User: Which surface of DNA polymerase III subunit chi from Rhodoferax sp. does this 63-residue minibinder cover?

Target sequence: MTAVAFHFNVDDRLGYACRWLRKAVNQRARVVVIGPPKTLQELDLALWTLSETEFLPHCQSAASPEMVERSPIVLVNSVETGMHGDIMLNLGDHVPVGFEQFERVTEVVTQGEVERASARQRWKHYQASGCTIVQHDLAPQGGR

Starting binder: SDKEKYEKLFRKAVKALKEGLSEDEKIKLESIIEKLKSIDLKSKEENETLKFFINNLSEFLSQ

This is the structural model for those sequences.
């Protein structure tokens, strides 16, 4: 049964995603990140700059099969049959086809009304699919 | 040391990426990739991270 976690009131979606990904990797999770190509390009650059001294390992799904299998973070445009990981991080605005293949789905919702409305539709979809849903309210801390 | 050399190259690569994909920055990144290939960080985990770093730089340049 897929469990879904919504993180609400995020100020900086990509910054939050990077910090969340680093924590997940430190806890030895394998994460598949799905999103639009432009969003994934921006995340890729943000991951480069996250640590001042070390590269947080990641790759795109087009990398060699060995790298994809060994990578703690894989950036994908869509989920393919047989793709696996502990957690899917959704940076798109739709429920990803194939989300059921993952034990957990993580959603990151900024404060914009359009993004909140989209997130409410995804929440309803997960709920109708029988998922356990939890939320984390990240109420803003001025400018940080 | 190879660790110190890696850290300097990492900072240079990040700086070049932030400045964009000009021909000057592509030349810098290509030079950095070649230098990284000669680095041995002594631990299996650190060298695996280095492989990911080299791969991501190479893919970025091949867009």
């Amino acid at each position: 049964m897929t469990a879904v976690a919504f993180h609400f009131n995020v100020d900086d979606r990509l910054g939050y995603a990077c910090r969340w990904l680093r924590k997940a990797v430190n806890q030895r999770a394998r994460v598949v990140v799905i999103g639009p190509p432009k969003t994934l390009q921006e995340l890729d650059l943000a991951l480069w700059t996250l640590s001042e001294t070390e590269f947080l390992p990641h790759c795109q799904s087009a990398a060699s099969p060995e790298m994809v299998e060994r990578s703690p973070i894989v950036l994908v445009n869509s989920v393919e049959t047989g793709m696996h990981g502990d957690i899917m991080l959704n940076l798109g605005d739709h429920v990803p086809v194939g989300f059921e293949q993952f034990e957990r789905v993580t959603e990151v919702v900024t404060q914009g009304e359009v993004e909140r409305a989209s997130a409410r539709q995804r929440w309803k979809h997960y709920q109708a699919s029988g998922c356990t849903i939890v939320q984390h309210d990240l109420a803003p801390q001025g400018g940080r | 040391s190879d660790k110190e050399k890696y850290e300097k190259l990492f900072r240079k690569a990040v700086k070049a990426l932030k400045e964009g994909l000009s021909e000057d920055e592509k030349i810098k990144l290509e030079s950095i990739i070649e230098k990284l290939k000669s680095i041995d960080l002594k631990s299996k985990e650190e060298n695996e991270t280095l492989k990911f770093f080299i791969n991501n730089l190479s893919e970025f340049l091949s867009q």

Advisor: It covers the target's helical W48, the loop carrying E52, T53, E54, F55 and P57, and nearby M67 and R70, using its first and third helices. All structures and binding outcomes here come from computation, not measurement. Each round is compared with the parent, the best design so far.

User: What does Y6H do in the binder's first helix?

Advisor: The predicted effect is negative. Tyrosine only grazes the target's T53, E54 and F55, yet with histidine the binder has no reliable placement. Such light contacts leave the result unexplained.

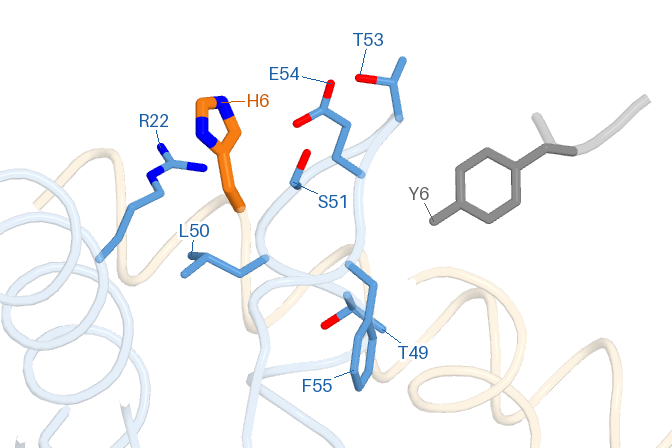
Y6H overlaid on the parent's pose near target T53, E54 and F55, with the old side chain gray, the new one orange and target residues blue. Throughout, dashed lines are the polar contacts of just the one model drawn; a bond that most other predictions lack is treated as absent in the text.

User: And N56F with L57F, in the third helix?

Advisor: The pair is predicted to bind worse. Both original residues lie against target W48, and N56 also touches F55 and hydrogen-bonds to the H58 backbone. The variant has no dependable pose. Two added rings may crowd this spot, but neither can be blamed individually.

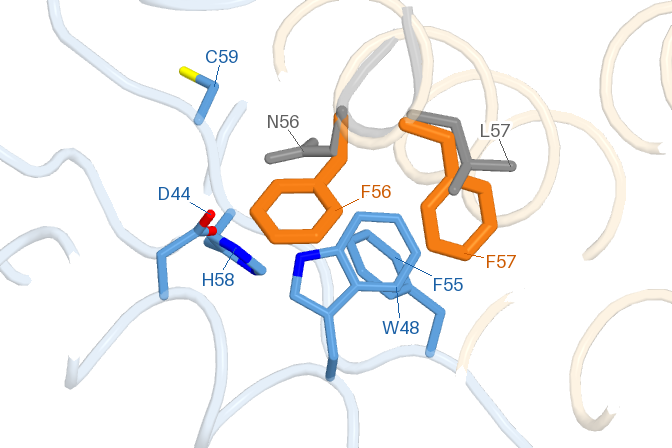
N56F and L57F overlaid on the parent's pose near target W48, F55 and H58.

User: What about R11E?

Advisor: It is inferior by the score. The first-helix arginine just brushes target E52 and T53, and the variant's placement is uncertain. A negative charge may be unwelcome beside this acidic loop.

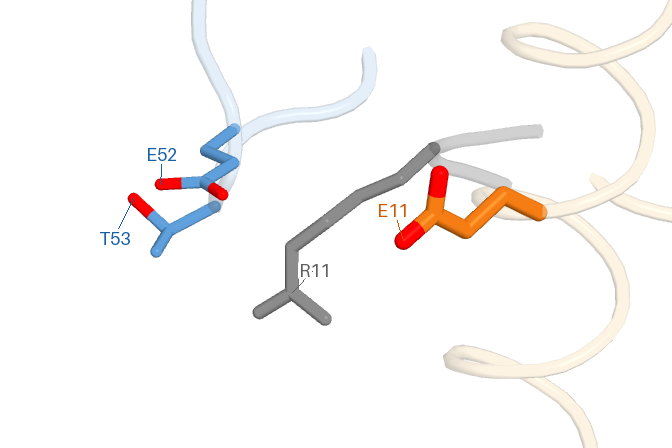
R11E beside target E52 and T53.

User: How does F53L fare in the third helix?

Advisor: It is predicted to bind better and becomes the parent. Leucine rests against target W48 and F55, just as phenylalanine does. With the partners unchanged, a smaller nonpolar side chain may simply fit these rings more comfortably.

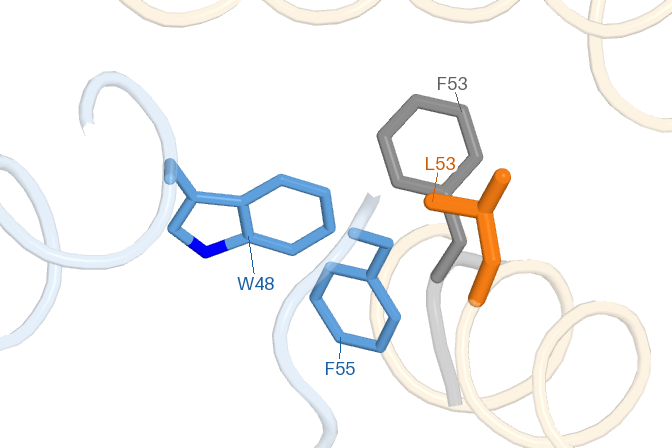
F53L beside target W48 and F55.

User: And F52H, next door?

Advisor: The predicted effect is strongly negative. Phenylalanine spans target F55, P57, M67, R70 and S71, whereas the histidine variant cannot be placed with confidence. A polar ring probably suits this largely greasy patch poorly.

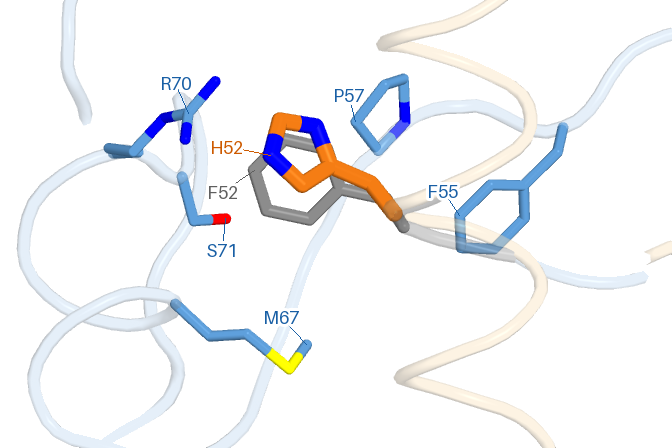
F52H overlaid on the parent's pose near target F55, P57, M67, R70 and S71.

User: What happens with N56S?

Advisor: This variant is far superior by the score, so it replaces the parent. Serine keeps the contact with target W48 but gives up F55 and the hydrogen bond to H58. Binder F52 now reaches H58, while binder K3 loses its salt bridge to target E54. A smaller side chain may let the helix settle better, outweighing the lost polar bonds.

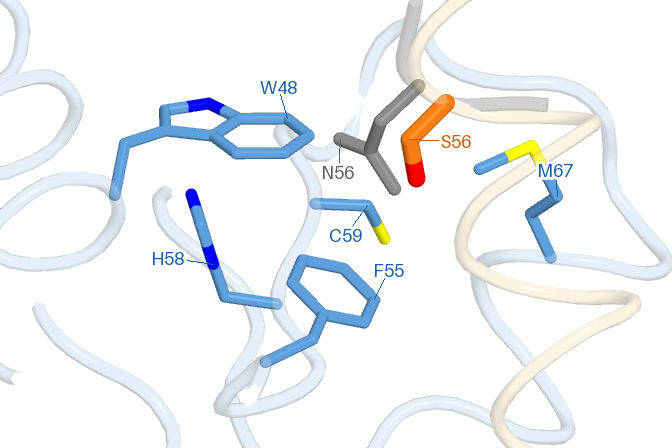
N56S with target W48, F55, H58 and M67.

User: What about F52W together with E59D?

Advisor: That combination is predicted to bind much worse. Tryptophan keeps most of phenylalanine's partners but loses target H58. Aspartate, further along the third helix, retains target A63 and M67 and adds a hydrogen bond to the S64 backbone. The larger ring may fit badly, though this round cannot separate the mutations.

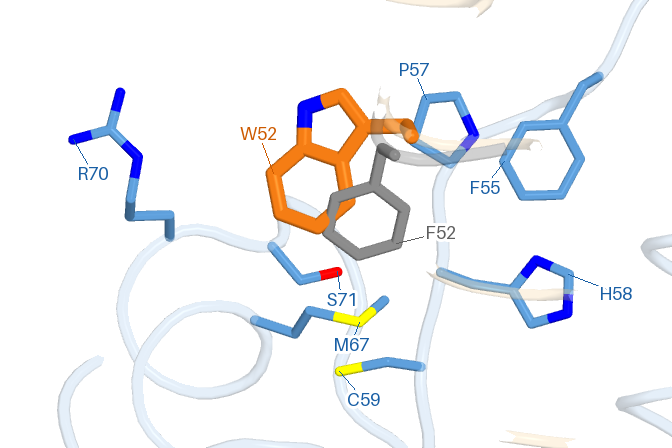
F52W with target F55, P57, H58, M67, R70 and S71.

User: Back in the first helix, what does F10K do?

Advisor: Its predicted effect is strongly negative. Phenylalanine lies against target W48 and the stretch from E52 to F55. Lysine trades that packing for hydrogen bonds to the backbone of W48, S51 and E54, which apparently cannot replace a broad nonpolar face.

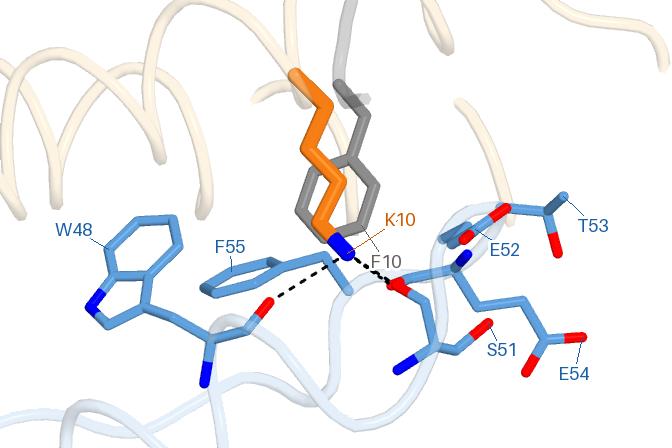
F10K with target W48 and S51 through F55.

User: And E7H with F52L?

Advisor: The predicted effect is positive, and both mutations carry forward. Histidine touches target T53 as glutamate does, but removes a negative charge near the acidic loop. Leucine keeps only target P57 and M67 from phenylalanine's wider patch.

Elsewhere, binder Y6 gains packing against target E54 and a hydrogen bond to the F55 backbone. Binder E45 forms a salt bridge with target R28, and binder E59 leaves target M67. The binder may be seated slightly differently, but neither mutation can take sole credit.

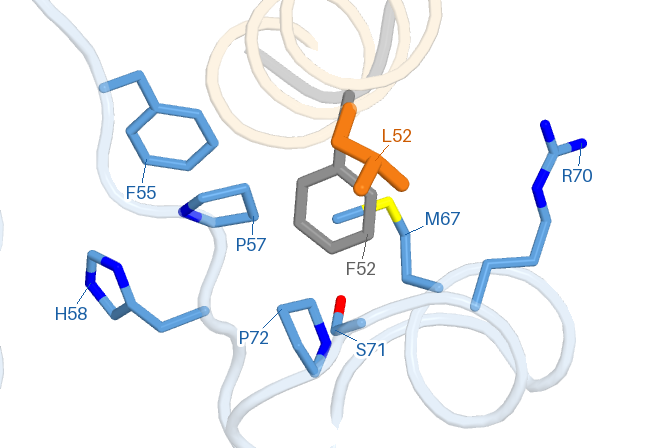
F52L with target F55, P57, H58, M67 and R70.

User: How does L53Y compare?

Advisor: It is far inferior by the score. Tyrosine still meets target W48 and F55, but the first helix rearranges its contacts. Binder Y6 and H7 lose their hold on the loop, while binder V14 and K18 gain target E52 and binder L17 gains target L45. Since leucine also outranks phenylalanine here, aromatic bulk may disturb the seating.

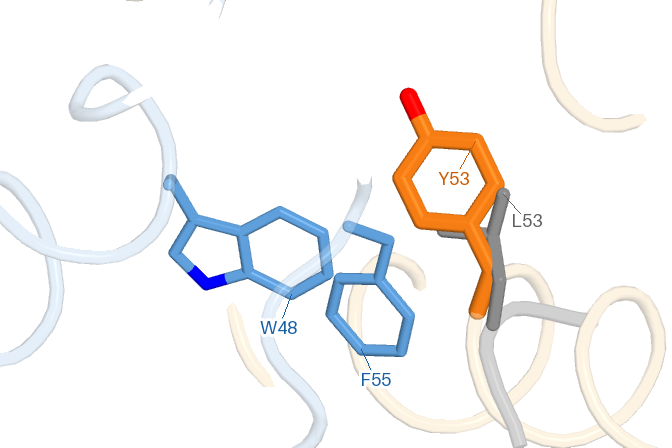
L53Y beside target W48 and F55.

User: What about S1N with L50A?

Advisor: Together they are predicted to bind much worse. Neither the binder's terminal S1 nor its third-helix L50 touches the target consistently, yet the variant has no trustworthy pose. Losing leucine might weaken the binder's own fold, but the contacts offer no explanation and the mutations are not tested separately.

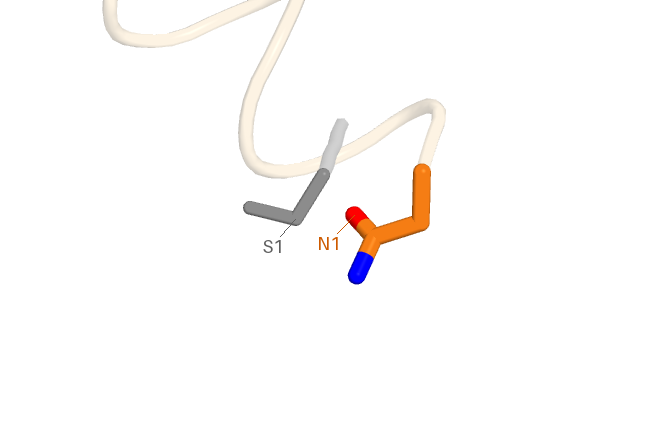
S1N, with no target residue near enough to draw.

User: What does F10K do on the current parent?

Advisor: The predicted effect is again negative. Lysine makes the same three backbone hydrogen bonds and this time packs against target T53, E54 and F55, though not W48 or E52. Binder Y6 loses its loop contacts. A flexible chain seems an incomplete substitute for the ring.

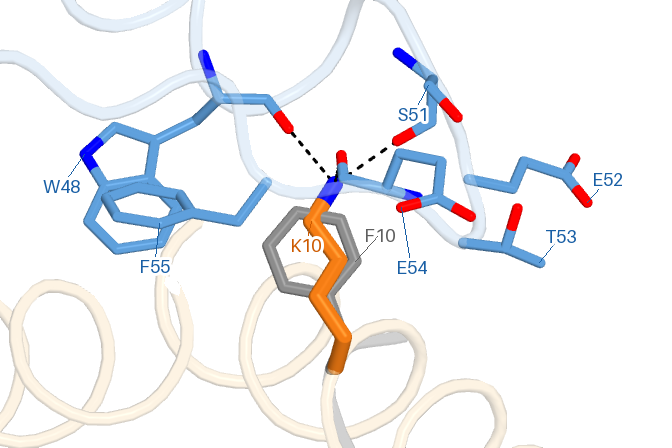
F10K on the current parent, with target W48 and S51 through F55.

User: And T49I, in the binder's third helix?

Advisor: It is about level by the score, so the parent stays. Threonine and isoleucine both contact target F55 and P57. Both branch close to the backbone, and the extra nonpolar surface appears to add little.

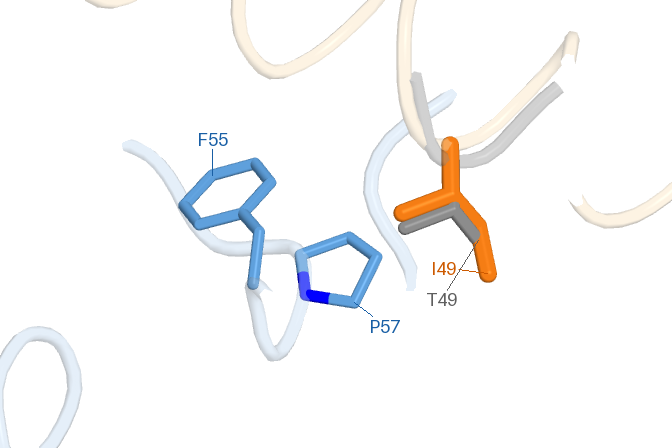
Binder mutation T49I beside target F55 and P57.

User: How about F10N?

Advisor: It is predicted to bind much worse. Asparagine hydrogen-bonds to the target's T53 backbone and touches T53 and F55, but loses W48, E52 and E54. Binder V14 shifts from target W48 to T49, E52 and F55, and binder Y6 loses its loop contacts. A short polar group probably leaves too much uncovered.

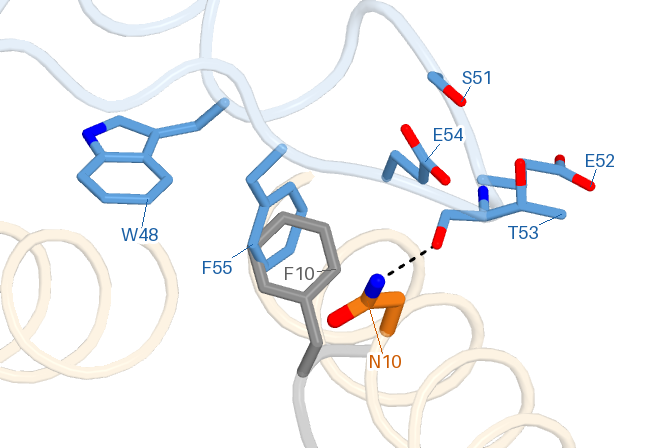
F10N with target W48 and S51 through F55.

User: And F10H?

Advisor: Histidine is inferior by the score. It packs against target T53, E54 and F55 and hydrogen-bonds to the E52 backbone, but misses W48. Every replacement tried here loses packing against that tryptophan, suggesting that phenylalanine's value lies in bridging it and the loop.

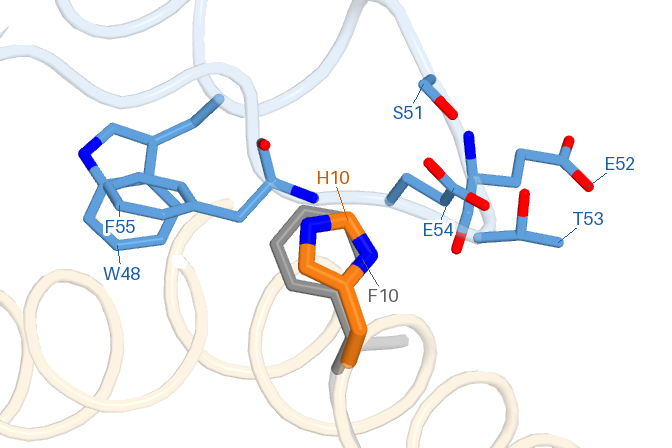
F10H with target W48 and S51 through F55.

User: What does L52W do?

Advisor: The predicted effect is strongly negative. Tryptophan keeps target P57 and reaches F55 and R70, but gives up M67, which binder E59 now touches. Binder Y6 again loses its loop contacts. With no accompanying mutation, this supports the idea that tryptophan is too bulky here.

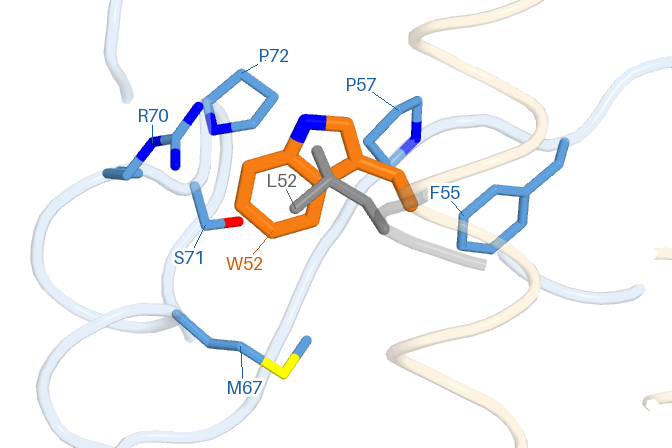
L52W with target F55, P57, M67 and R70.

User: And L52T?

Advisor: It is far inferior by the score. Leucine sits against target P57 and M67, while the threonine variant has no reliable placement. Threonine is probably too short and polar to cover them.

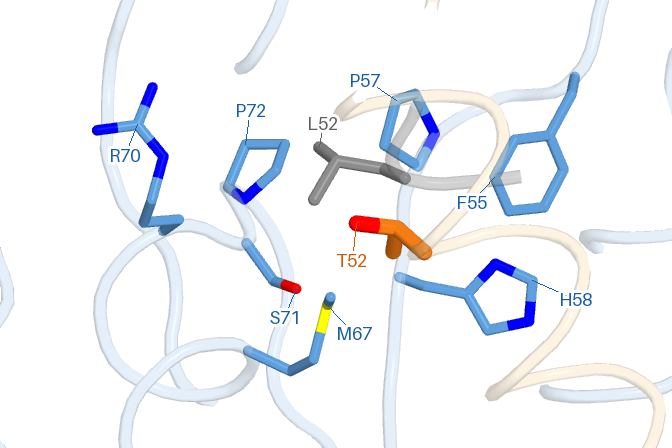
L52T with target F55, P57, M67 and R70.

User: Which design is best overall?

Advisor: The one carrying E7H, F52L, F53L and N56S. It is predicted to bind much better than the start, with a confidently modelled interface.

Final binder: SDKEKYHKLFRKAVKALKEGLSEDEKIKLESIIEKLKSIDLKSKEENETLKLLINSLSEFLSQ

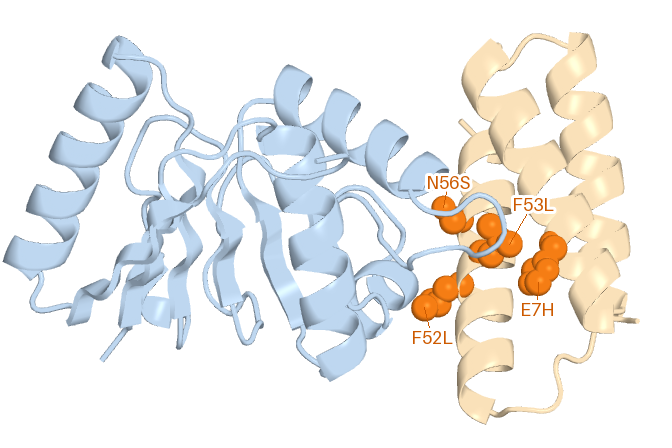
The final complex, with the target pale blue, the binder pale orange and side chains that differ from the start as orange spheres.

User: What does this target want from a binder?

Advisor: The predictions favor nonpolar coverage of target W48, F55, P57 and M67, with side chains of the right size. On the binder, that means phenylalanine at 10 to bridge W48 and the loop, leucine at 53 against both target rings, and a small serine at 56. Leucine at 52 covers P57 and M67, though its gain appears only alongside H7.

Binder V14, L17 and L57 add cover over target W48, and binder position 49 accepts threonine or isoleucine. At the edge, the models favor keeping binder Y6 and R11, and show salt bridges from binder E45 and E48 to target R28 and R70, respectively.

The predictions argue against polar replacements at binder positions 10 and 52, tryptophan at 52, aromatic rings at 53, and paired phenylalanines at 56 and 57. An extra hydrogen bond or a wider contact patch does not by itself improve predicted binding here.